The target is an HAD-IB family hydrolase from a candidate division WOR-3 bacterium.

Target sequence: MSKACFFDLDGTLIPNPSSEVRFLKILFKKLQISPSGVVIWFLESLFKYKNFKNSKAYYHGLKAEHIYKVLKSSQNKIIKAISQKAIDHIEQKRKEGYRLFLITGAPDFIAQVVSDYLKLEGFYASFLEIRNGKYTGKIKGKIPFGKNKEFILKEIARREGIELKNSITYADHHKDIHFLEASGIFFAVNPTKKLRKIVPQNQILIWD

Starting binder: MASPSFNFDDIPDLLEELANAPPDSILPHLERHMRAFLSAVGWSPREAEEVFRNPRVRRAVLRLVREILSRRR

The predicted pose of the binder on its target:
Amino acid sequence: MSKACFFDLDGTLIPNPSSEVRFLKILFKKLQISPSGVVIWFLESLFKYKNFKNSKAYYHGLKAEHIYKVLKSSQNKIIKAISQKAIDHIEQKRKEGYRLFLITGAPDFIAQVVSDYLKLEGFYASFLEIRNGKYTGKIKGKIPFGKNKEFILKEIARREGIELKNSITYADHHKDIHFLEASGIFFAVNPTKKLRKIVPQNQILIWD
Amino acid sequence: MASPSFNFDDIPDLLEELANAPPDSILPHLERHMRAFLSAVGWSPREAEEVFRNPRVRRAVLRLVREILSRRR
Repeated sequence: MSKACFFDLDGTLIPNPSSEVRFLKILFKKLQISPSGVVIWFLESLFKYKNFKNSKAYYHGLKAEHIYKVLKSSQNKIIKAISQKAIDHIEQKRKEGYRLFLITGAPDFIAQVVSDYLKLEGFYASFLEIRNGKYTGKIKGKIPFGKNKEFILKEIARREGIELKNSITYADHHKDIHFLEASGIFFAVNPTKKLRKIVPQNQILIWD
Repeated sequence: MASPSFNFDDIPDLLEELANAPPDSILPHLERHMRAFLSAVGWSPREAEEVFRNPRVRRAVLRLVREILSRRR
């Protein structure tokens, strides 16, 4: 059985602000949306949901082709946000024979950009549903948050023949504790205050 | 006071916090997160303040507050 590294993206490989926030900053500038317009759009998207946990409602009704054009013209800013320490660590683990995966709540189109740049073997992200060329705001499949990240990790490991006891997980947020504890080795990267309090010092990494 | 960082992955937690918050704290809690979001995407605090004076924003916020309260047992 093989060994792997499983990385969260936001707060981990990319220090805050998140990759999605960085993308939206560019998108909103290109759309020339006012701050009031952005907030109304966000609130109305939230208002439409019966299940707040299962969505990225703020993409509802946006044309996929427009998102991809903005992404193509701006992806270098997302790539530049990846911590050099993270890149160096990934290259070291690749040399050590680890397979490399991303598990993230970020949109699939952002996860794809990062995965391609870092030459990762695969990723699981928030796979946004598209109908008639527009985002519906729904996420296809299992939502990569909290306990679900652990489930997704274990399913990937089973499917790929990966031995979790010799594998490494990386995340920053205390809500990912079940994900982190599911592998034999883990690192809390740029940890939240709550996560820092419960993780040994020798398992903390700072990837600024 | 420094604003909290904003992360879209925290939205389900935000919505859960709002669902369980005392009624008089829902609006300030929501506004704090909206300010953090606007700051993160590049708007100044002054520009963010103008958002909450906008009548359409206030109506949208109040509709969300009413929806949150109506879903309680």

All structures and binding changes described here are computer predictions, not lab measurements.

The first mutant swaps Val51 to Tyr in the binder's third helix, and is predicted to bind much worse. Valine sits against the target's Pro35, Ser36 and Val39, while tyrosine loses Val39. A large ring probably fits poorly against this stretch of helix. The starting binder remains the template, the best design so far on which each mutant is built.

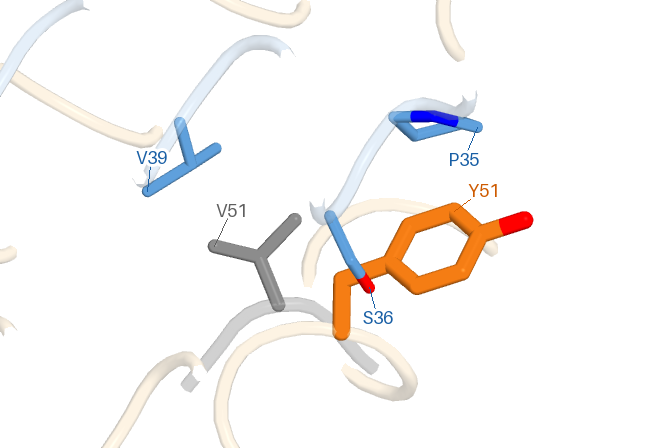
Val51 to Tyr, with the old side chain in gray, the new one in orange, and the target's Pro35, Ser36 and Val39 in blue. The close-ups each come from a single predicted structure, whose polar contacts are dashed; the text goes by what most predictions agree on, which may be fewer bonds.

Swapping Glu67 to Ser in the fourth helix is predicted to be harmless. Both side chains rest against the target's Phe47, so that contact seems not to need glutamate's charge or length. With no gain, the template stays.

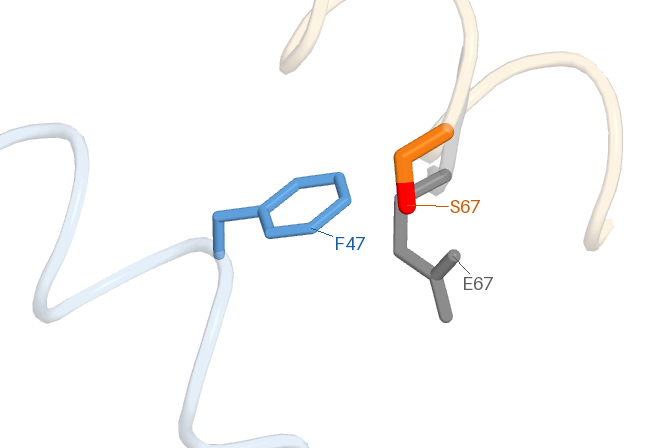
Glu67 to Ser beside the target's Phe47.

Further along that helix, Arg71 to Trp leaves predicted binding about the same and is not kept. Arginine only grazes the target's Tyr49, Lys50 and Phe52, and tryptophan finds no lasting partner.

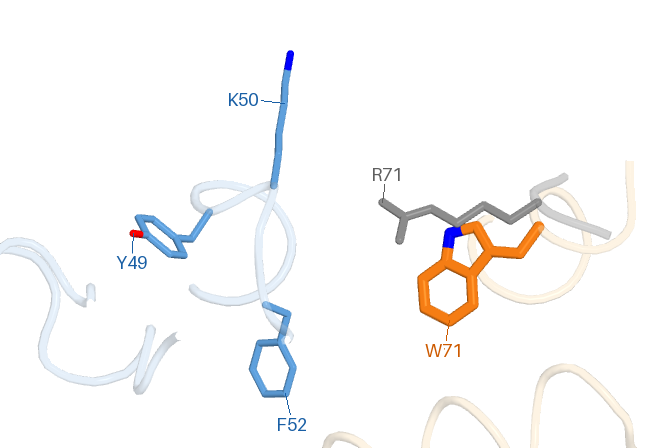
Arg71 to Trp near the target's Tyr49, Lys50 and Phe52.

The next mutant combines Phe37 to Tyr in the second helix, Val51 to Ile in the third, and Arg56 to Val and Arg71 to Gln in the fourth. It is predicted to bind far worse. In the template, Phe37 meets the target's Phe28 and Val38, Val51 lies on the patch around Ser36, and Arg56 leans on Ile40. The mutant cannot be placed reliably on the target, so its contacts are unknown. Burying tyrosine's hydroxyl could be costly, but no single swap can be blamed.

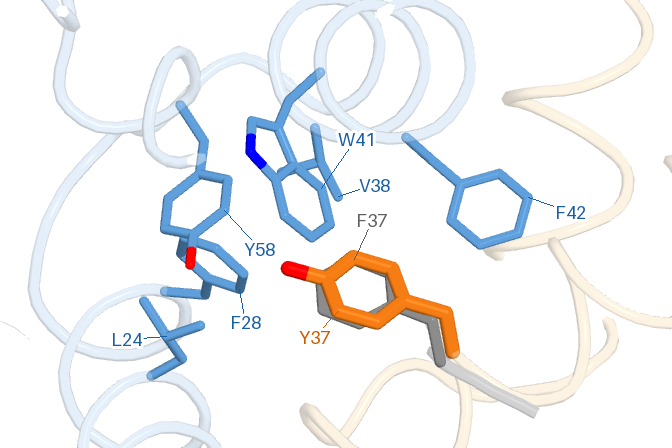
Phe37 to Tyr among target residues including Phe28, Val38 and Phe42.

Glu67 to Val is predicted to make little difference, and the template is unchanged. Like glutamate and serine, valine touches the target's Phe47, suggesting that this position accepts charged, polar and hydrophobic residues alike.

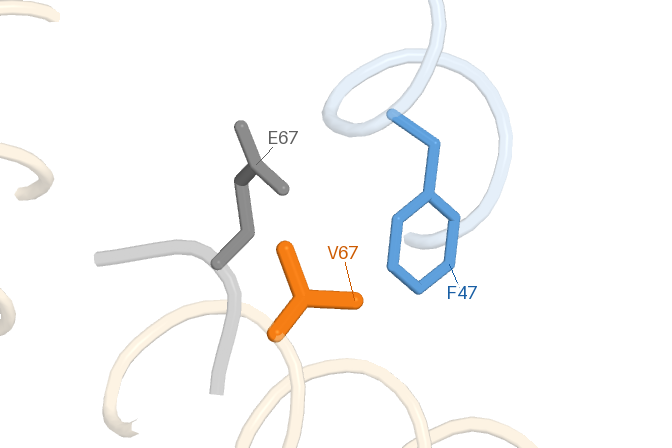
Glu67 to Val next to the target's Phe47.

Pairing Ile11 to Thr in the first helix with Gly42 to Ala in the loop after the second is predicted to be harmful. The smaller, more polar threonine gives up isoleucine's contact with the target's Phe42. Alanine, like glycine, only brushes the target, but nearby the binder's Phe37 and Val41 lose the target's Phe28. Either lost hydrophobic packing or a disturbed loop could be responsible, and both swaps are dropped.

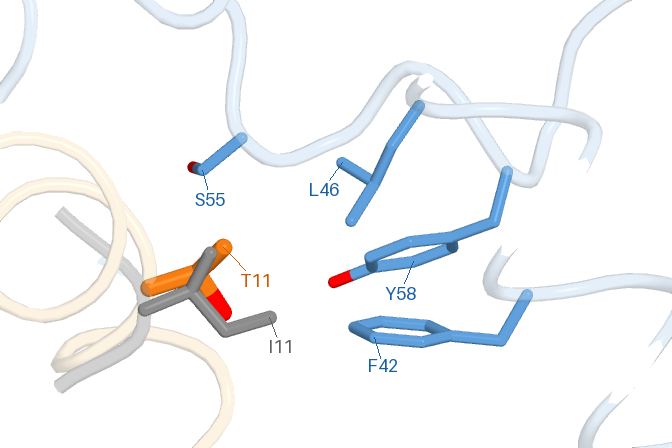
Ile11 to Thr with the target's Phe42, Leu46, Ser55 and Tyr58.

Arg71 to Thr is predicted to be harmless, with no gain to carry forward. Threonine makes no stable contact, but arginine had little to lose.

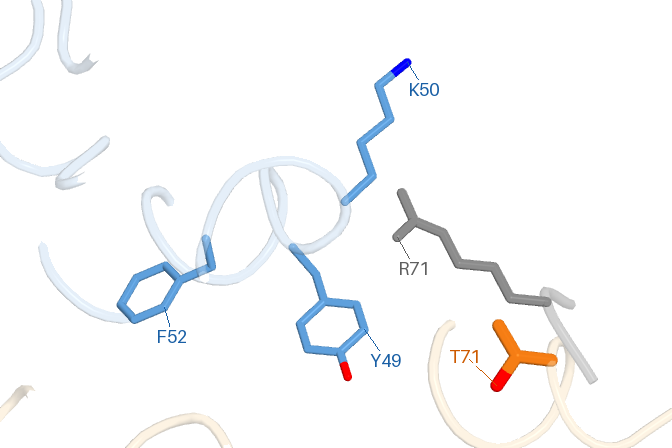
Arg71 to Thr near the target's Tyr49, Lys50 and Phe52.

With Arg71 to Tyr, the design is predicted to bind worse, so arginine stays. Tyrosine also fails to settle against the target. Since tryptophan and threonine do the same without penalty, the contacts do not explain this result.

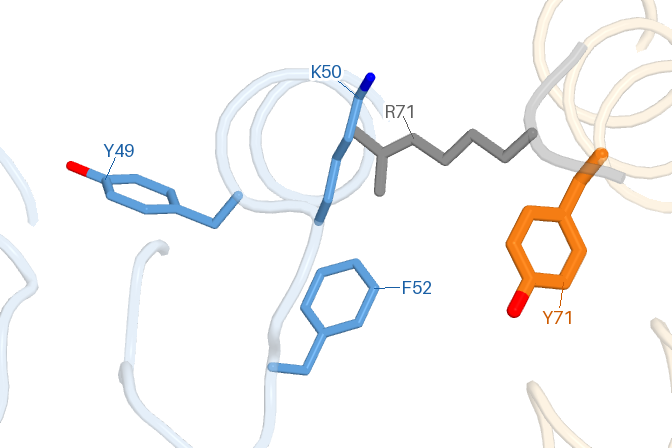
Arg71 to Tyr alongside the target's Tyr49, Lys50 and Phe52.

Swapping Val41 to Phe at the end of the second helix is predicted to be very helpful. Valine reaches the target's Lys25 and Phe28, and phenylalanine extends to Val21 and Leu24 as well. The ring probably fills hydrophobic space that valine leaves open. Elsewhere, the binder's Phe37 and Trp43 let go of Phe28, and its Glu16 gains a salt bridge to the target's Lys53. This mutant becomes the template.

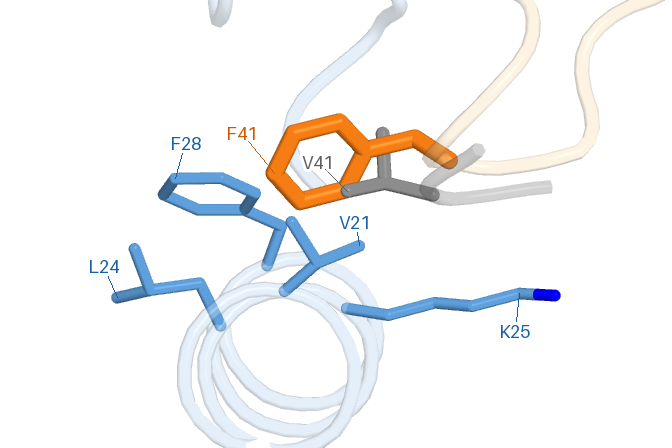
Val41 to Phe with the target's Val21, Leu24, Lys25 and Phe28.

A mutant carrying Phe37 to Leu in the second helix and Ala60 to Glu in the fourth is predicted to bind better. Leucine keeps the target's Val38 and Phe42 but loses Val39. Glutamate trades alanine's contact with the target's Leu43 for a spot near Glu44, where like charges should repel. Leucine may fit more easily beside the binder's new Phe41, though neither swap is tested alone. Both enter the template.

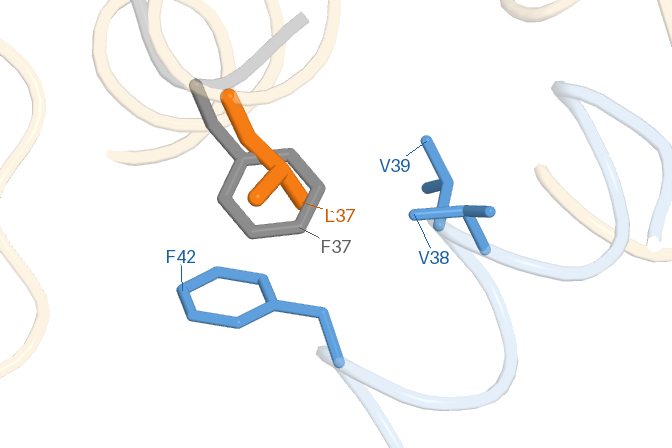
Phe37 to Leu with the target's Val38, Val39 and Phe42.

In the binder's opening loop, Pro4 to Lys is predicted to be neutral and is not adopted. Proline touches the target's Pro17 and lysine holds on to nothing, so that contact appears dispensable.

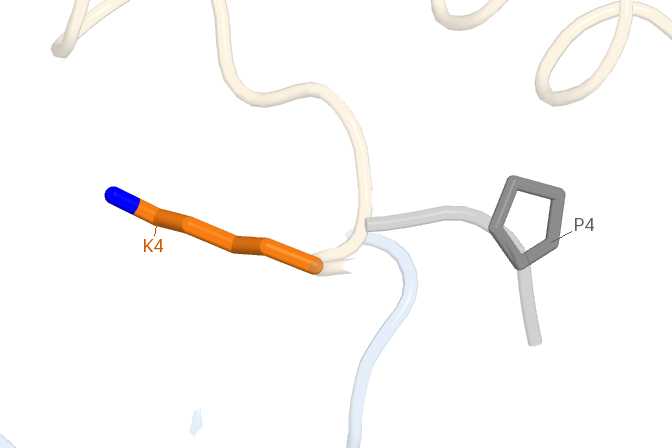
Pro4 to Lys, with the old binder overlaid on the new pose and no target residue close enough to draw.

The next mutant swaps Met34 to Ala in the second helix, Trp43 to Tyr in the following loop, Val51 to Thr in the third helix and Glu60 back to Ala in the fourth. Together they are predicted to be helpful. Ala34 retains methionine's contact with the target's Val39. Tyr43 stays on the target's Pro35, giving up Ser34 and Val38 but hydrogen bonding to the backbone of Ile33. Thr51, close to valine in size, keeps Ser36 and Val39 while losing Pro35.

Restoring Ala60 removes the negative charge near the target's Glu44, and the binder's Val61 and Leu64 now meet the target's Leu43. The hydrogen bond, reduced repulsion and new packing could each contribute. All four swaps join the template.

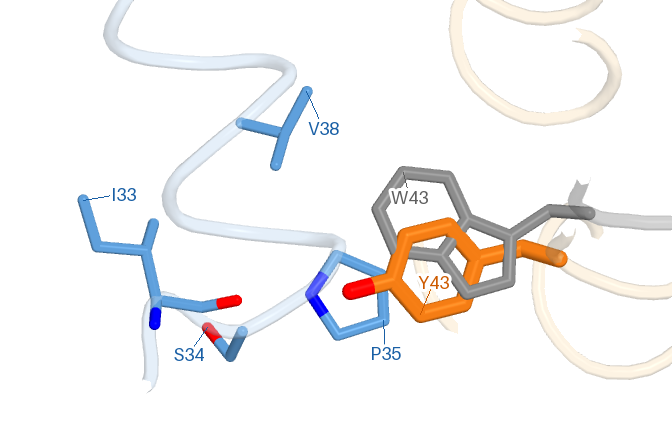
Trp43 to Tyr with the target's Ile33, Ser34, Pro35 and Val38.

Combining Asp9 to Thr, Asp13 to Glu and Leu14 to Trp in the first helix with Phe41 to Gln in the second is predicted to be very harmful. The aspartates' salt bridges to the target's Lys56 and Lys175 both disappear. Gln41 hydrogen bonds to the backbone of the target's Lys25 but loses Leu24 and Val38, while Trp14 makes firmer contact with the target's Phe42. The lost charge pairs and ring packing probably outweigh these gains, and the template stands.

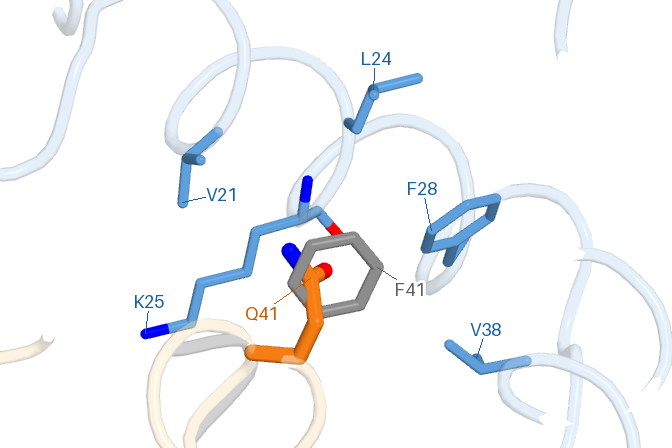
Phe41 to Gln with the target's Val21, Leu24, Lys25, Phe28 and Val38.

With Ile11 to Trp in the first helix, the design is predicted to bind worse. Both residues touch the target's Phe42 and Tyr58, and tryptophan exchanges Tyr49 for Ser45 and Leu46. Touching more residues need not mean a better fit, and the ring may simply be too bulky. Isoleucine stays.

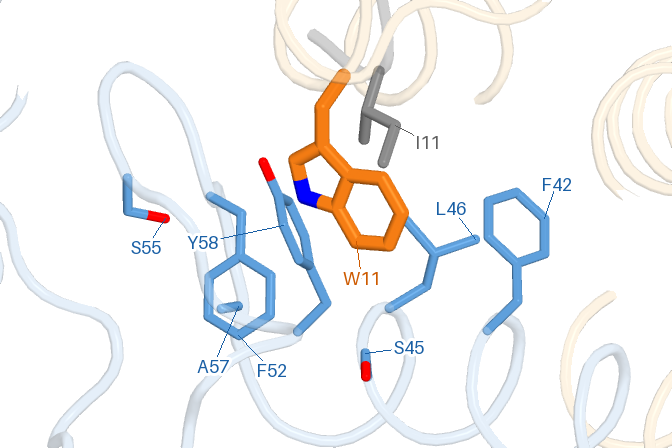
Ile11 to Trp among target residues including Phe42, Ser45, Leu46 and Tyr58.

One turn earlier, Phe8 to Trp is predicted to be strongly harmful and is discarded. Phenylalanine nestles among the target's Glu20, Val21, Leu24, Trp41 and Tyr58. Tryptophan loses Leu24, while the binder's Asp9 and Ile11 part from the target's Lys56 and Tyr58, respectively. The larger ring seems to push this helix out of position.

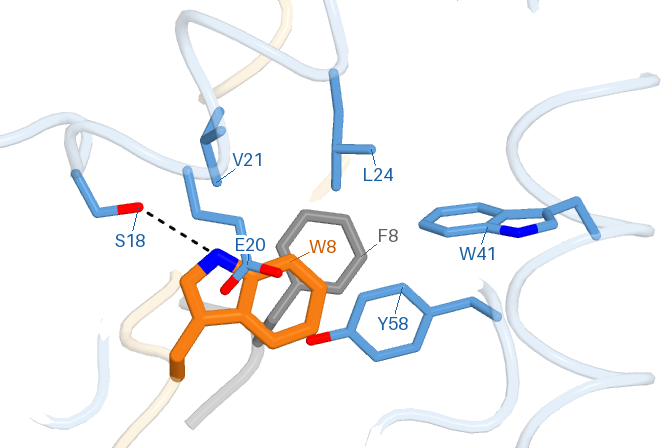
Phe8 to Trp among target residues including Glu20, Val21, Leu24, Trp41 and Tyr58.

Another mutant brings together Asp9 to Ile in the first helix, Tyr43 to Trp in the loop, Thr51 to Met in the third helix and Val57 to Tyr in the fourth. It is predicted to bind much worse, and no trustworthy bound structure emerges to show why. The swaps remove the groups that bond to the target's Lys56 and Ile33, and add bulk where compact residues meet its Ser36, Val39 and Ile40. Any of these could matter, and none is kept.

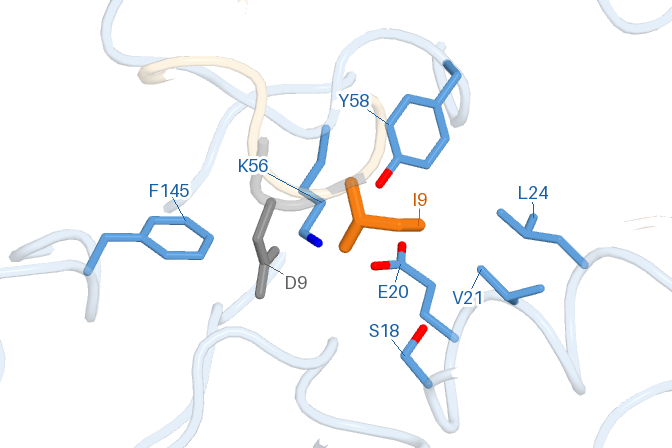
Asp9 to Ile with target residues including Glu20, Lys56 and Phe145.

The best design overall carries Met34 to Ala, Phe37 to Leu, Val41 to Phe, Trp43 to Tyr and Val51 to Thr. It is predicted to bind far better than the starting binder, with a confidently modelled interface.

Final binder: MASPSFNFDDIPDLLEELANAPPDSILPHLERHARALLSAFGYSPREAEETFRNPRVRRAVLRLVREILSRRR

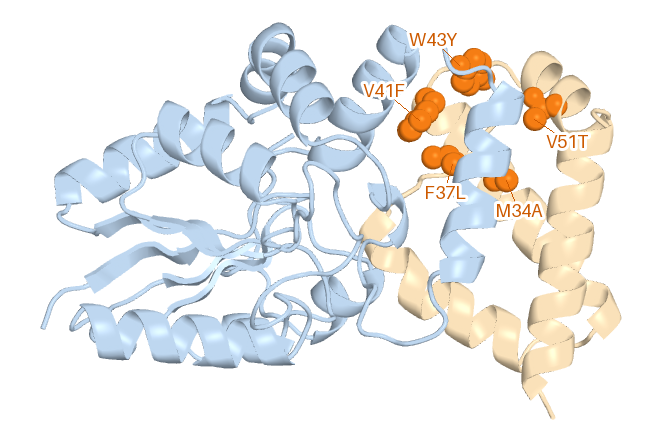
The final complex, with the target in pale blue, the binder in pale orange and side chains that differ from the start as orange spheres.

The predictions favor a binder that covers the target's hydrophobic helices with carefully sized side chains. The clearest preferences are Phe41 against the target's Leu24 and Phe28, Phe8 among its Val21, Trp41 and Tyr58, and Ile11 against its Phe42. The binder's Leu37, Leu38, Val57, Val61 and Leu64 extend this surface along the target from Pro35 to Phe47, and position 51 suits a compact residue such as threonine or valine.

Combined swaps give more tentative support to a hydrogen-bonding Tyr43 and to Asp9 and Asp13 paired with target lysines. They also hint at avoiding a negative charge at position 60, near the target's Glu44. Binder positions 4 and 67 tolerate the swaps tried, as does 71 except for tyrosine. Extra bulk is favored at 41, but the predictions argue against tryptophan at 8 or 11 and tyrosine at 51.